User: The target is a bacterial ArsR family transcriptional regulator: MSKEEKIMTLHPQGKAGVNILKRRYDFIKDFFLKIVQEHGTITFEKLGDMAVDQLTESFDGKVLWYIVTVKLDLEVRGIIERIPKTSPHQLRMKN
The starting design is a 74-residue minibinder: DEEELRELIIEAFEKLAKRLSYPRRRREIRSLIEQFGEEEADVDFVITFLEEIFGDAGGSEEIKELLERIEKLQ

This is the structural model for those sequences.
Amino acid sequence: MSKEEKIMTLHPQGKAGVNILKRRYDFIKDFFLKIVQEHGTITFEKLGDMAVDQLTESFDGKVLWYIVTVKLDLEVRGIIERIPKTSPHQLRMKN
Amino acid sequence: DEEELRELIIEAFEKLAKRLSYPRRRREIRSLIEQFGEEEADVDFVITFLEEIFGDAGGSEEIKELLERIEKLQ
């Protein structure tokens, strides 16, 4: 029997990430990037609120946990970036 | 000590939940407390999660002190 595929997410400063189901990672990543791309710049708080509002009924995991998990991974991979010296911190696509 | 560390993490989640005005987000945080108790989670990741969420909820000296105590117990 095949095991469902997992991915080890990346964590800043080389610390250990979380080993999660790849289908959950891909779903959250797709949502995350769609929102960032649509807004150009968005605060992480607003993105988190949108995720909870839109995904809680359909997603088979705890939305905020996965949003933070995937956010950290995308930042380490250089796909998104935190805009320096913003408070609340803002996110955008990294060139 | 693992039991003390777990109690401090739960306390940090409870204080964070009380500071959030958005009810659905508050329910999410309380649900995470239950999940943390049922699943083994990496403490370093939990601290990072709290720091990410705490930074957007506004600074509280209570939460900041709890995170520092949690870091010392590692």
């Amino acid at each position: 029997m095949s095991k469902e595929e997992k991915i080890m997410t990346l964590h800043p400063q080389g610390k250990a990430g979380v080993n999660i189901l790849k289908r959950r990672y891909d779903f959250i990543k797709d949502f995350f990037l769609k929102i960032v791309q649509e807004h150009g710049t968005i605060t992480f708080e607003k993105l988190g609120d949108m995720a909870v509002d839109q995904l809680t009924e359909s997603f088979d995991g705890k939305v905020l946990w996965y949003i933070v998990t995937v956010k950290l991974d995308l930042e380490v991979r250089g796909i998104i970036e935190r805009i320096p010296k913003t408070s609340p911190h803002q996110l955008r696509m990294k060139n | 000590d693992e039991e003390e560390l777990r109690e401090l993490i739960i306390e940090a989640f409870e204080k964070l939940a009380k500071r959030l005005s958005y009810p659905r987000r508050r329910r999410e945080i309380r649900s995470l407390i239950e999940q943390f108790g049922e699943e083994e989670a990496d403490v370093d990741f939990v601290i990072t999660f709290l720091e990410e969420i705490f930074g957007d909820a506004g600074g509280s000296e209570e939460i900041k002190e709890l995170l520092e105590r949690i870091e010392k117990l590692q």
Where do they meet?

Advisor: Binder helices 2 and 3 cover a hydrophobic patch formed by target L64, W65, V68 and L72. Around it lie target H11, acidic E45, D49 and D53, and basic K62 and K71. All structures and mutation effects here are inferred from computation, not measured.

User: Binder F45 rests against target H11, V18, W65 and T69. Tighter or looser binding after F45T?

Advisor: Looser, by prediction. The binder can no longer be placed reliably, probably because small, polar threonine cannot fill the ring's space.

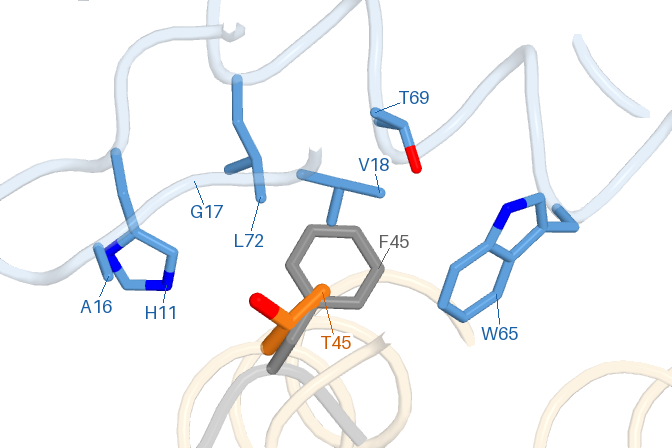
F45T near target H11, V18 and W65, with the old side chain gray, the new orange and target residues blue. Here and below, any dashes link polar atoms that lie close in one sampled model; the text counts only contacts that most of the models share.

User: Binder R25 pairs with target E45 and D49, and binder E28 hydrogen-bonds to the target's V63 backbone. Explain what R25K+E28D does.

Advisor: It leaves predicted binding about unchanged, so the starting design stays. The binder shifts, and neither shorter residue holds a steady contact. New packing elsewhere, on target L64 and H89, may compensate.

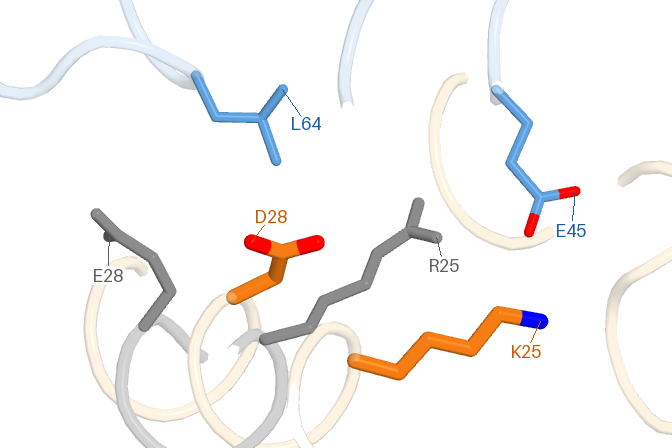
R25K+E28D near target E45 and L64, with the old binder overlaid on the new pose.

User: Binder Y22 touches target D49 and hydrogen-bonds to D53. Does Y22H retain, exceed or fall short of the running best's binding?

Advisor: It is predicted to exceed it and is carried forward. Histidine keeps both contacts, and binder R25 gains target G48. The smaller ring may fit this acidic edge better.

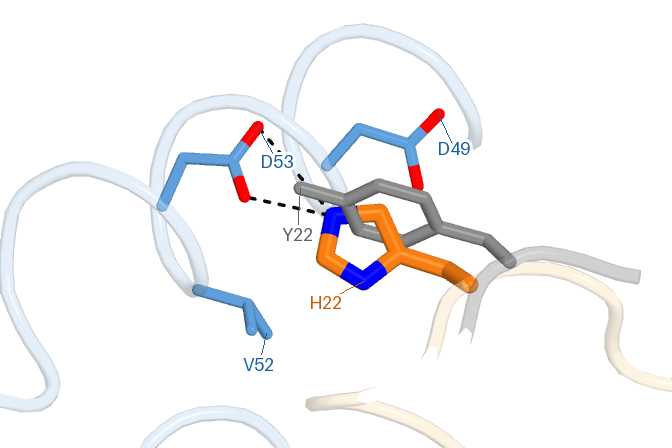
Y22H beside target D49, V52 and D53.

User: Binder R24 and R25 form salt bridges with target E57 and D49, respectively. Tighter or looser after R24L+R25W?

Advisor: Looser, as modelled. Leucine touches target V52 and tryptophan hydrogen-bonds to D49, but both bridges disappear. Removing two positive charges beside an acidic surface is the likely cost.

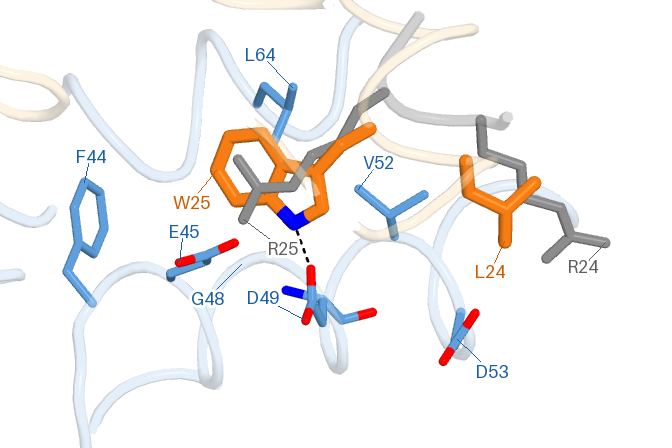
R24L+R25W near target D49, V52 and L64.

User: Binder R24 touches target V52, binder F45 and T48 meet target H11, and binder D56 reaches target H89. What does R24V+F45L+T48H+D56L do?

Advisor: It greatly impairs predicted binding, leaving no trustworthy pose. Losing the F45 ring may contribute, though the four mutations cannot be separated.

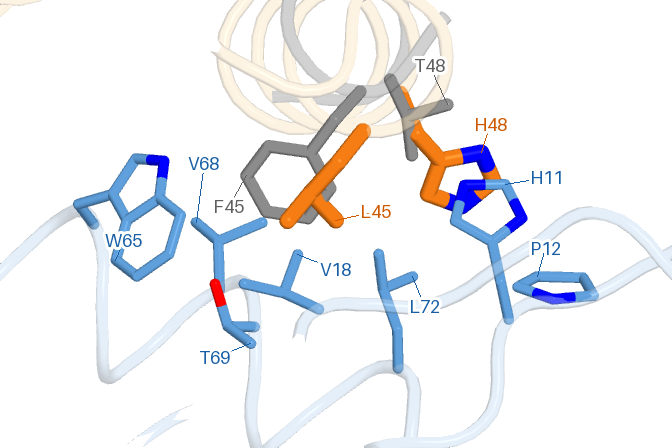
F45L and T48H near target H11, W65 and L72.

User: Binder L32 lies against target K62 and W65, while binder R24 and D56 reach target E57 and H89. How does R24Y+L32E+D56E compare with the running best?

Advisor: It falls short in the prediction, and its placement is uncertain. Putting a charge against target W65 or losing the arginine's salt bridge could be responsible.

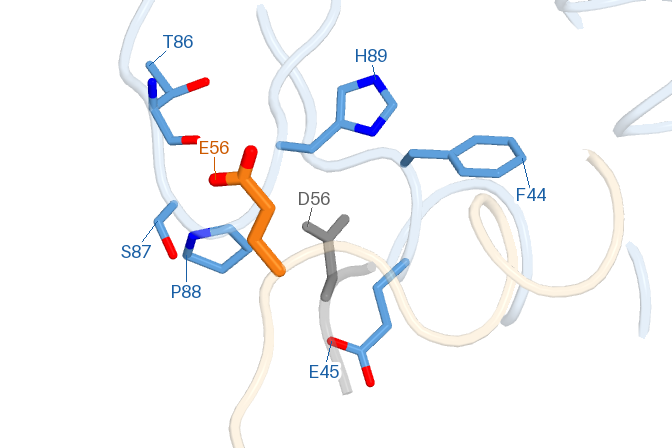
D56E near target P88 and H89, with the variant overlaid on the earlier pose.

User: Binder F49 and I53 both touch target L64 and V68, with the phenylalanine also covering W65. Tighter or looser after F49L+I53Y?

Advisor: Looser, by prediction. Tyrosine adds target F44 and a hydrogen bond to the L64 backbone, but leucine no longer reaches L64. Those gains may not repay thinner central packing.

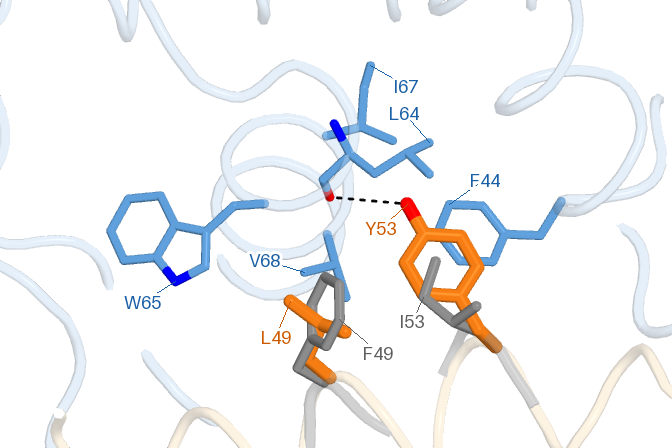
F49L+I53Y near target F44, L64, W65 and V68.

User: Binder R24 engages target V52, D53 and E57, and binder E28 bonds to the backbone of target V63 and L64. Explain what R24K+E28D does.

Advisor: It enhances predicted binding and becomes the running best. Lysine keeps only target V52, aspartate preserves both hydrogen bonds, and binder I29 gains target L64. Shorter side chains may let helix 2 settle closer in this combination.

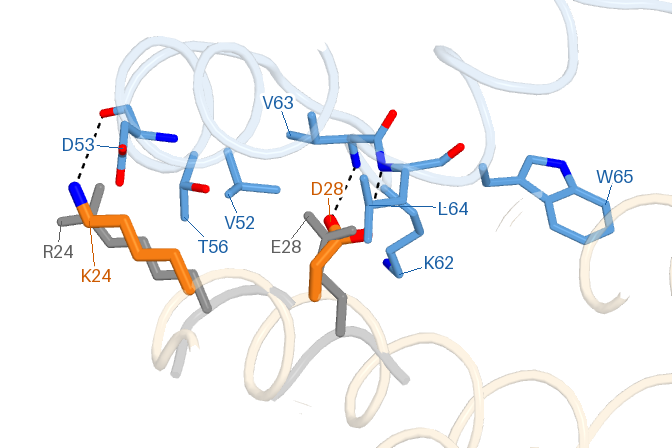
R24K+E28D near target V52, V63 and L64.

User: Binder Q35 grazes target K62, and binder T48 contacts target H11 and L72. Does Q35D+T48S retain, exceed or fall short?

Advisor: It exceeds the running best in computed binding, and both mutations are kept. Aspartate forms a salt bridge with target K62, a plausible source of the gain, while serine preserves the hydrogen bond to H11.

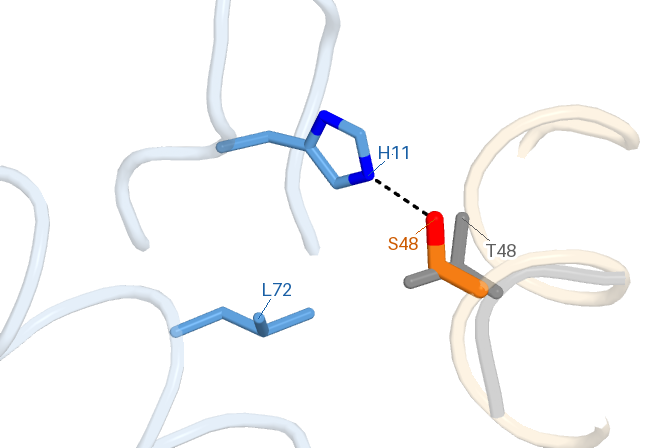
T48S beside target H11 and L72.

User: Binder V46, on helix 3, only brushes target W65. Tighter or looser after V46T?

Advisor: Much looser, as modelled. Threonine brushes it too, but packing on target K62, V63 and L64 is lost elsewhere. The local contact doesn't explain so large a drop.

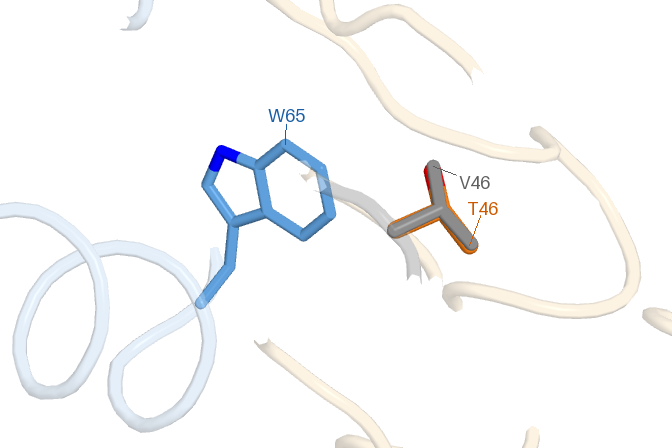
V46T beside target W65.

User: Binder K24 touches target V52, binder D28 and S48 hydrogen-bond to target backbone and H11 respectively, and binder D42 skims target A16. What does K24I+D28M+D42T+S48F do?

Advisor: It severely impairs predicted binding, and no dependable arrangement emerges. Methionine and phenylalanine cannot replace those hydrogen bonds, which may be part of the cause.

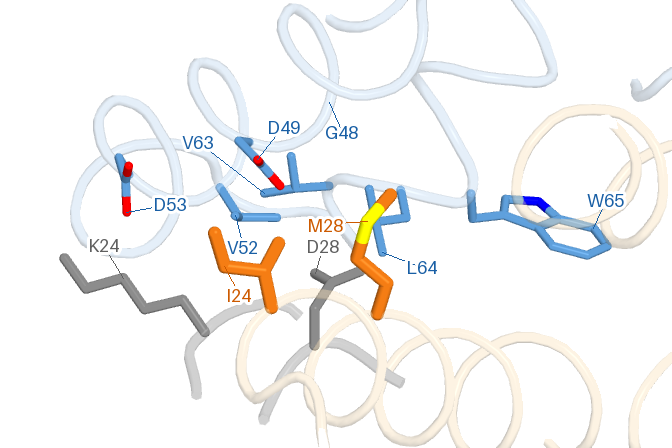
K24I and D28M near target V52, V63 and L64, with the variant overlaid on the earlier pose.

User: Binder R25 pairs with target D49 and bonds to the E45 backbone. How does R25K alone compare with the running best?

Advisor: It roughly retains the predicted binding and is not adopted. Lysine makes both interactions, suggesting that either long, positive side chain serves.

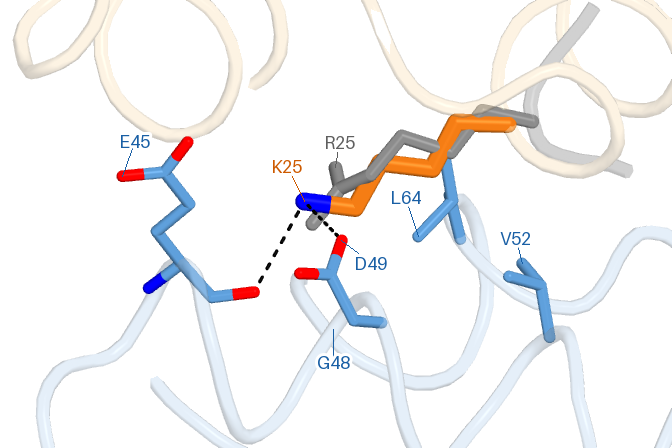
R25K among target E45, D49, V52 and L64.

User: Binder H22 and S48 hydrogen-bond to target D53 and H11, while binder A41 and F49 touch target W65. Tighter or looser after H22M+A41W+S48T+F49V?

Advisor: Far looser, by prediction. Tryptophan still meets target W65, but both hydrogen bonds vanish and valine misses target L64, which phenylalanine reaches. These losses probably add up.

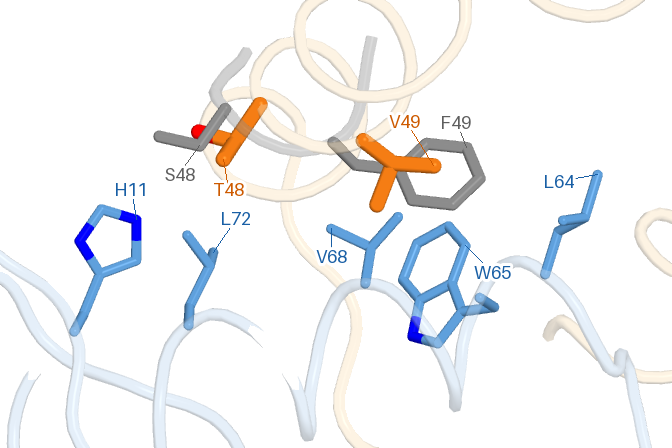
S48T and F49V near target H11, L64, W65 and V68.

User: Binder S31 hydrogen-bonds to target K62, and binder A41 and V46 sit by target W65. Explain what S31G+A41L+V46T does.

Advisor: It enhances predicted binding, and all three carry forward. Glycine loses the bond, leucine rests on target W65, threonine still grazes it, and binder F45 gains target G17. Since V46T alone is harmful, its effect seems to depend on context, perhaps on the larger leucine nearby.

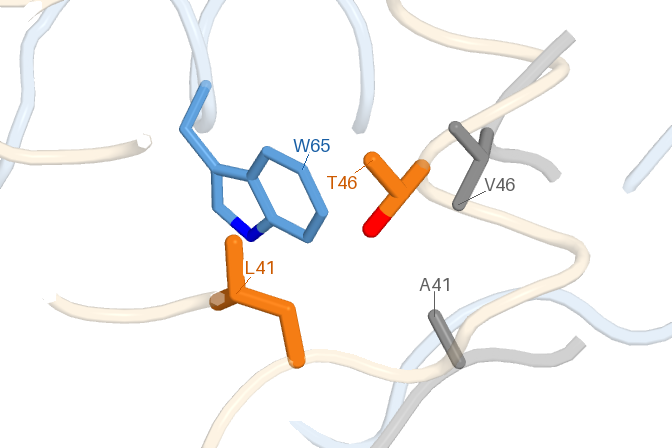
A41L and V46T beside target W65, with the old binder overlaid on the new pose.

User: Binder R25, L32 and I53 contact target D49, W65 and V68 respectively, while binder D42 has no stable partner. Does R25K+L32I+D42P+I53M retain, exceed or fall short?

Advisor: It exceeds the running best in modelled binding and replaces it. Those contacts persist, proline brushes target W65, and binder I29 and T46 settle against target L64 and W65. Proline may stiffen its loop, but no single mutation can be credited.

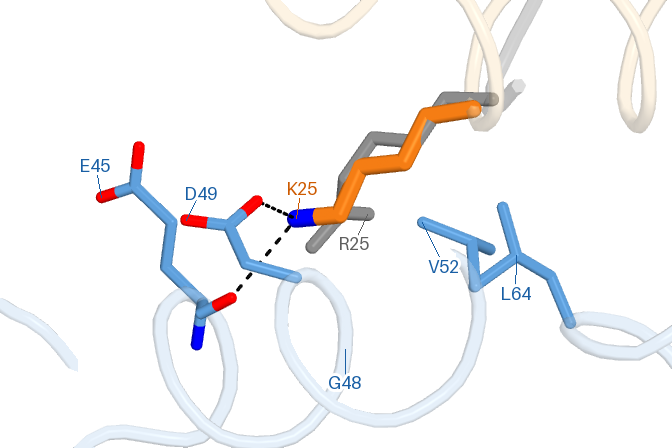
R25K beside target E45, G48 and D49.

User: Binder H22 lies against target D49 and V52, binder S48 bonds to target H11, binder D56 skims target H89, and binder E71 makes no steady contact. Tighter or looser after H22N+S48V+D56H+E71D?

Advisor: Neither, really, in the prediction, so the running best stands. Asparagine hydrogen-bonds to target D49 and D53, and histidine to H89, while valine gives up the H11 bond. Gains and losses may cancel.

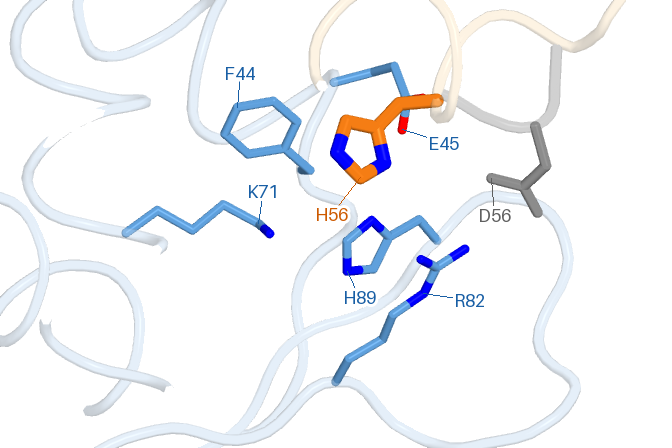
D56H near target F44 and H89, with the old binder overlaid on the new pose.

User: Binder R26, I33 and Q74 have no lasting target contacts. What does R26K+I33L+Q74E do?

Advisor: It impairs predicted binding. The replacements have none either, though contacts shift elsewhere and binder T46 loses target W65. The cause is unclear and presumably indirect.

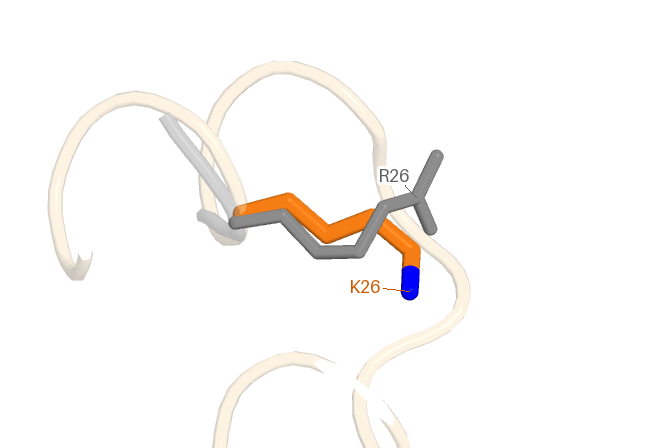
R26K, with no target residue close enough to draw.

User: Which design is best overall?

Advisor: The one completed by R25K+L32I+D42P+I53M, with a confidently modelled interface and far better predicted binding than the start: DEEELRELIIEAFEKLAKRLSHPKKRRDIRGIIEDFGEEELPVDFTISFLEEMFGDAGGSEEIKELLERIEKLQ

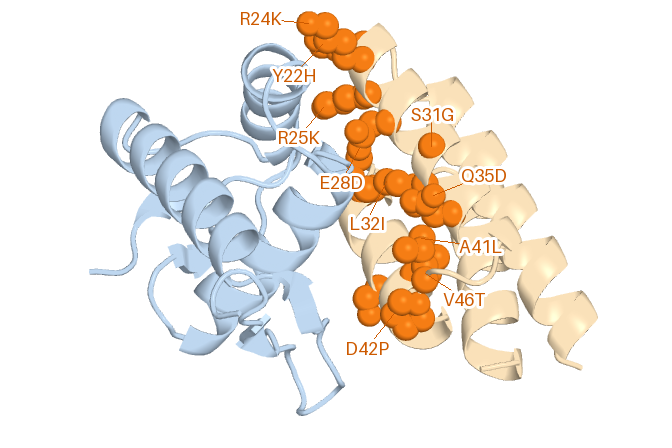
The final complex, with the target pale blue, the binder pale orange and mutated side chains as orange spheres.

User: What does this target want from a binder?

Advisor: The predictions favor aromatic binder F45 and F49 over the patch around target W65, flanked by hydrophobic side chains at binder 29, 32, 41 and 53.

Around that center, they favor a hydrogen-bond donor at binder 22 and positive charges at 24 and 25 facing the target's acidic edge. Acids suit binder 28, which bonds to the target's V63 and L64 backbone, and binder 35 and 52, which pair with target K62 and K71. A small residue such as serine suits binder 48, beside target H11.

They disfavor shrinking the central rings or swapping the charged anchors for hydrophobic residues, although most of that evidence comes from combined mutations. They also warn against threonine at binder 46 without its accompanying changes.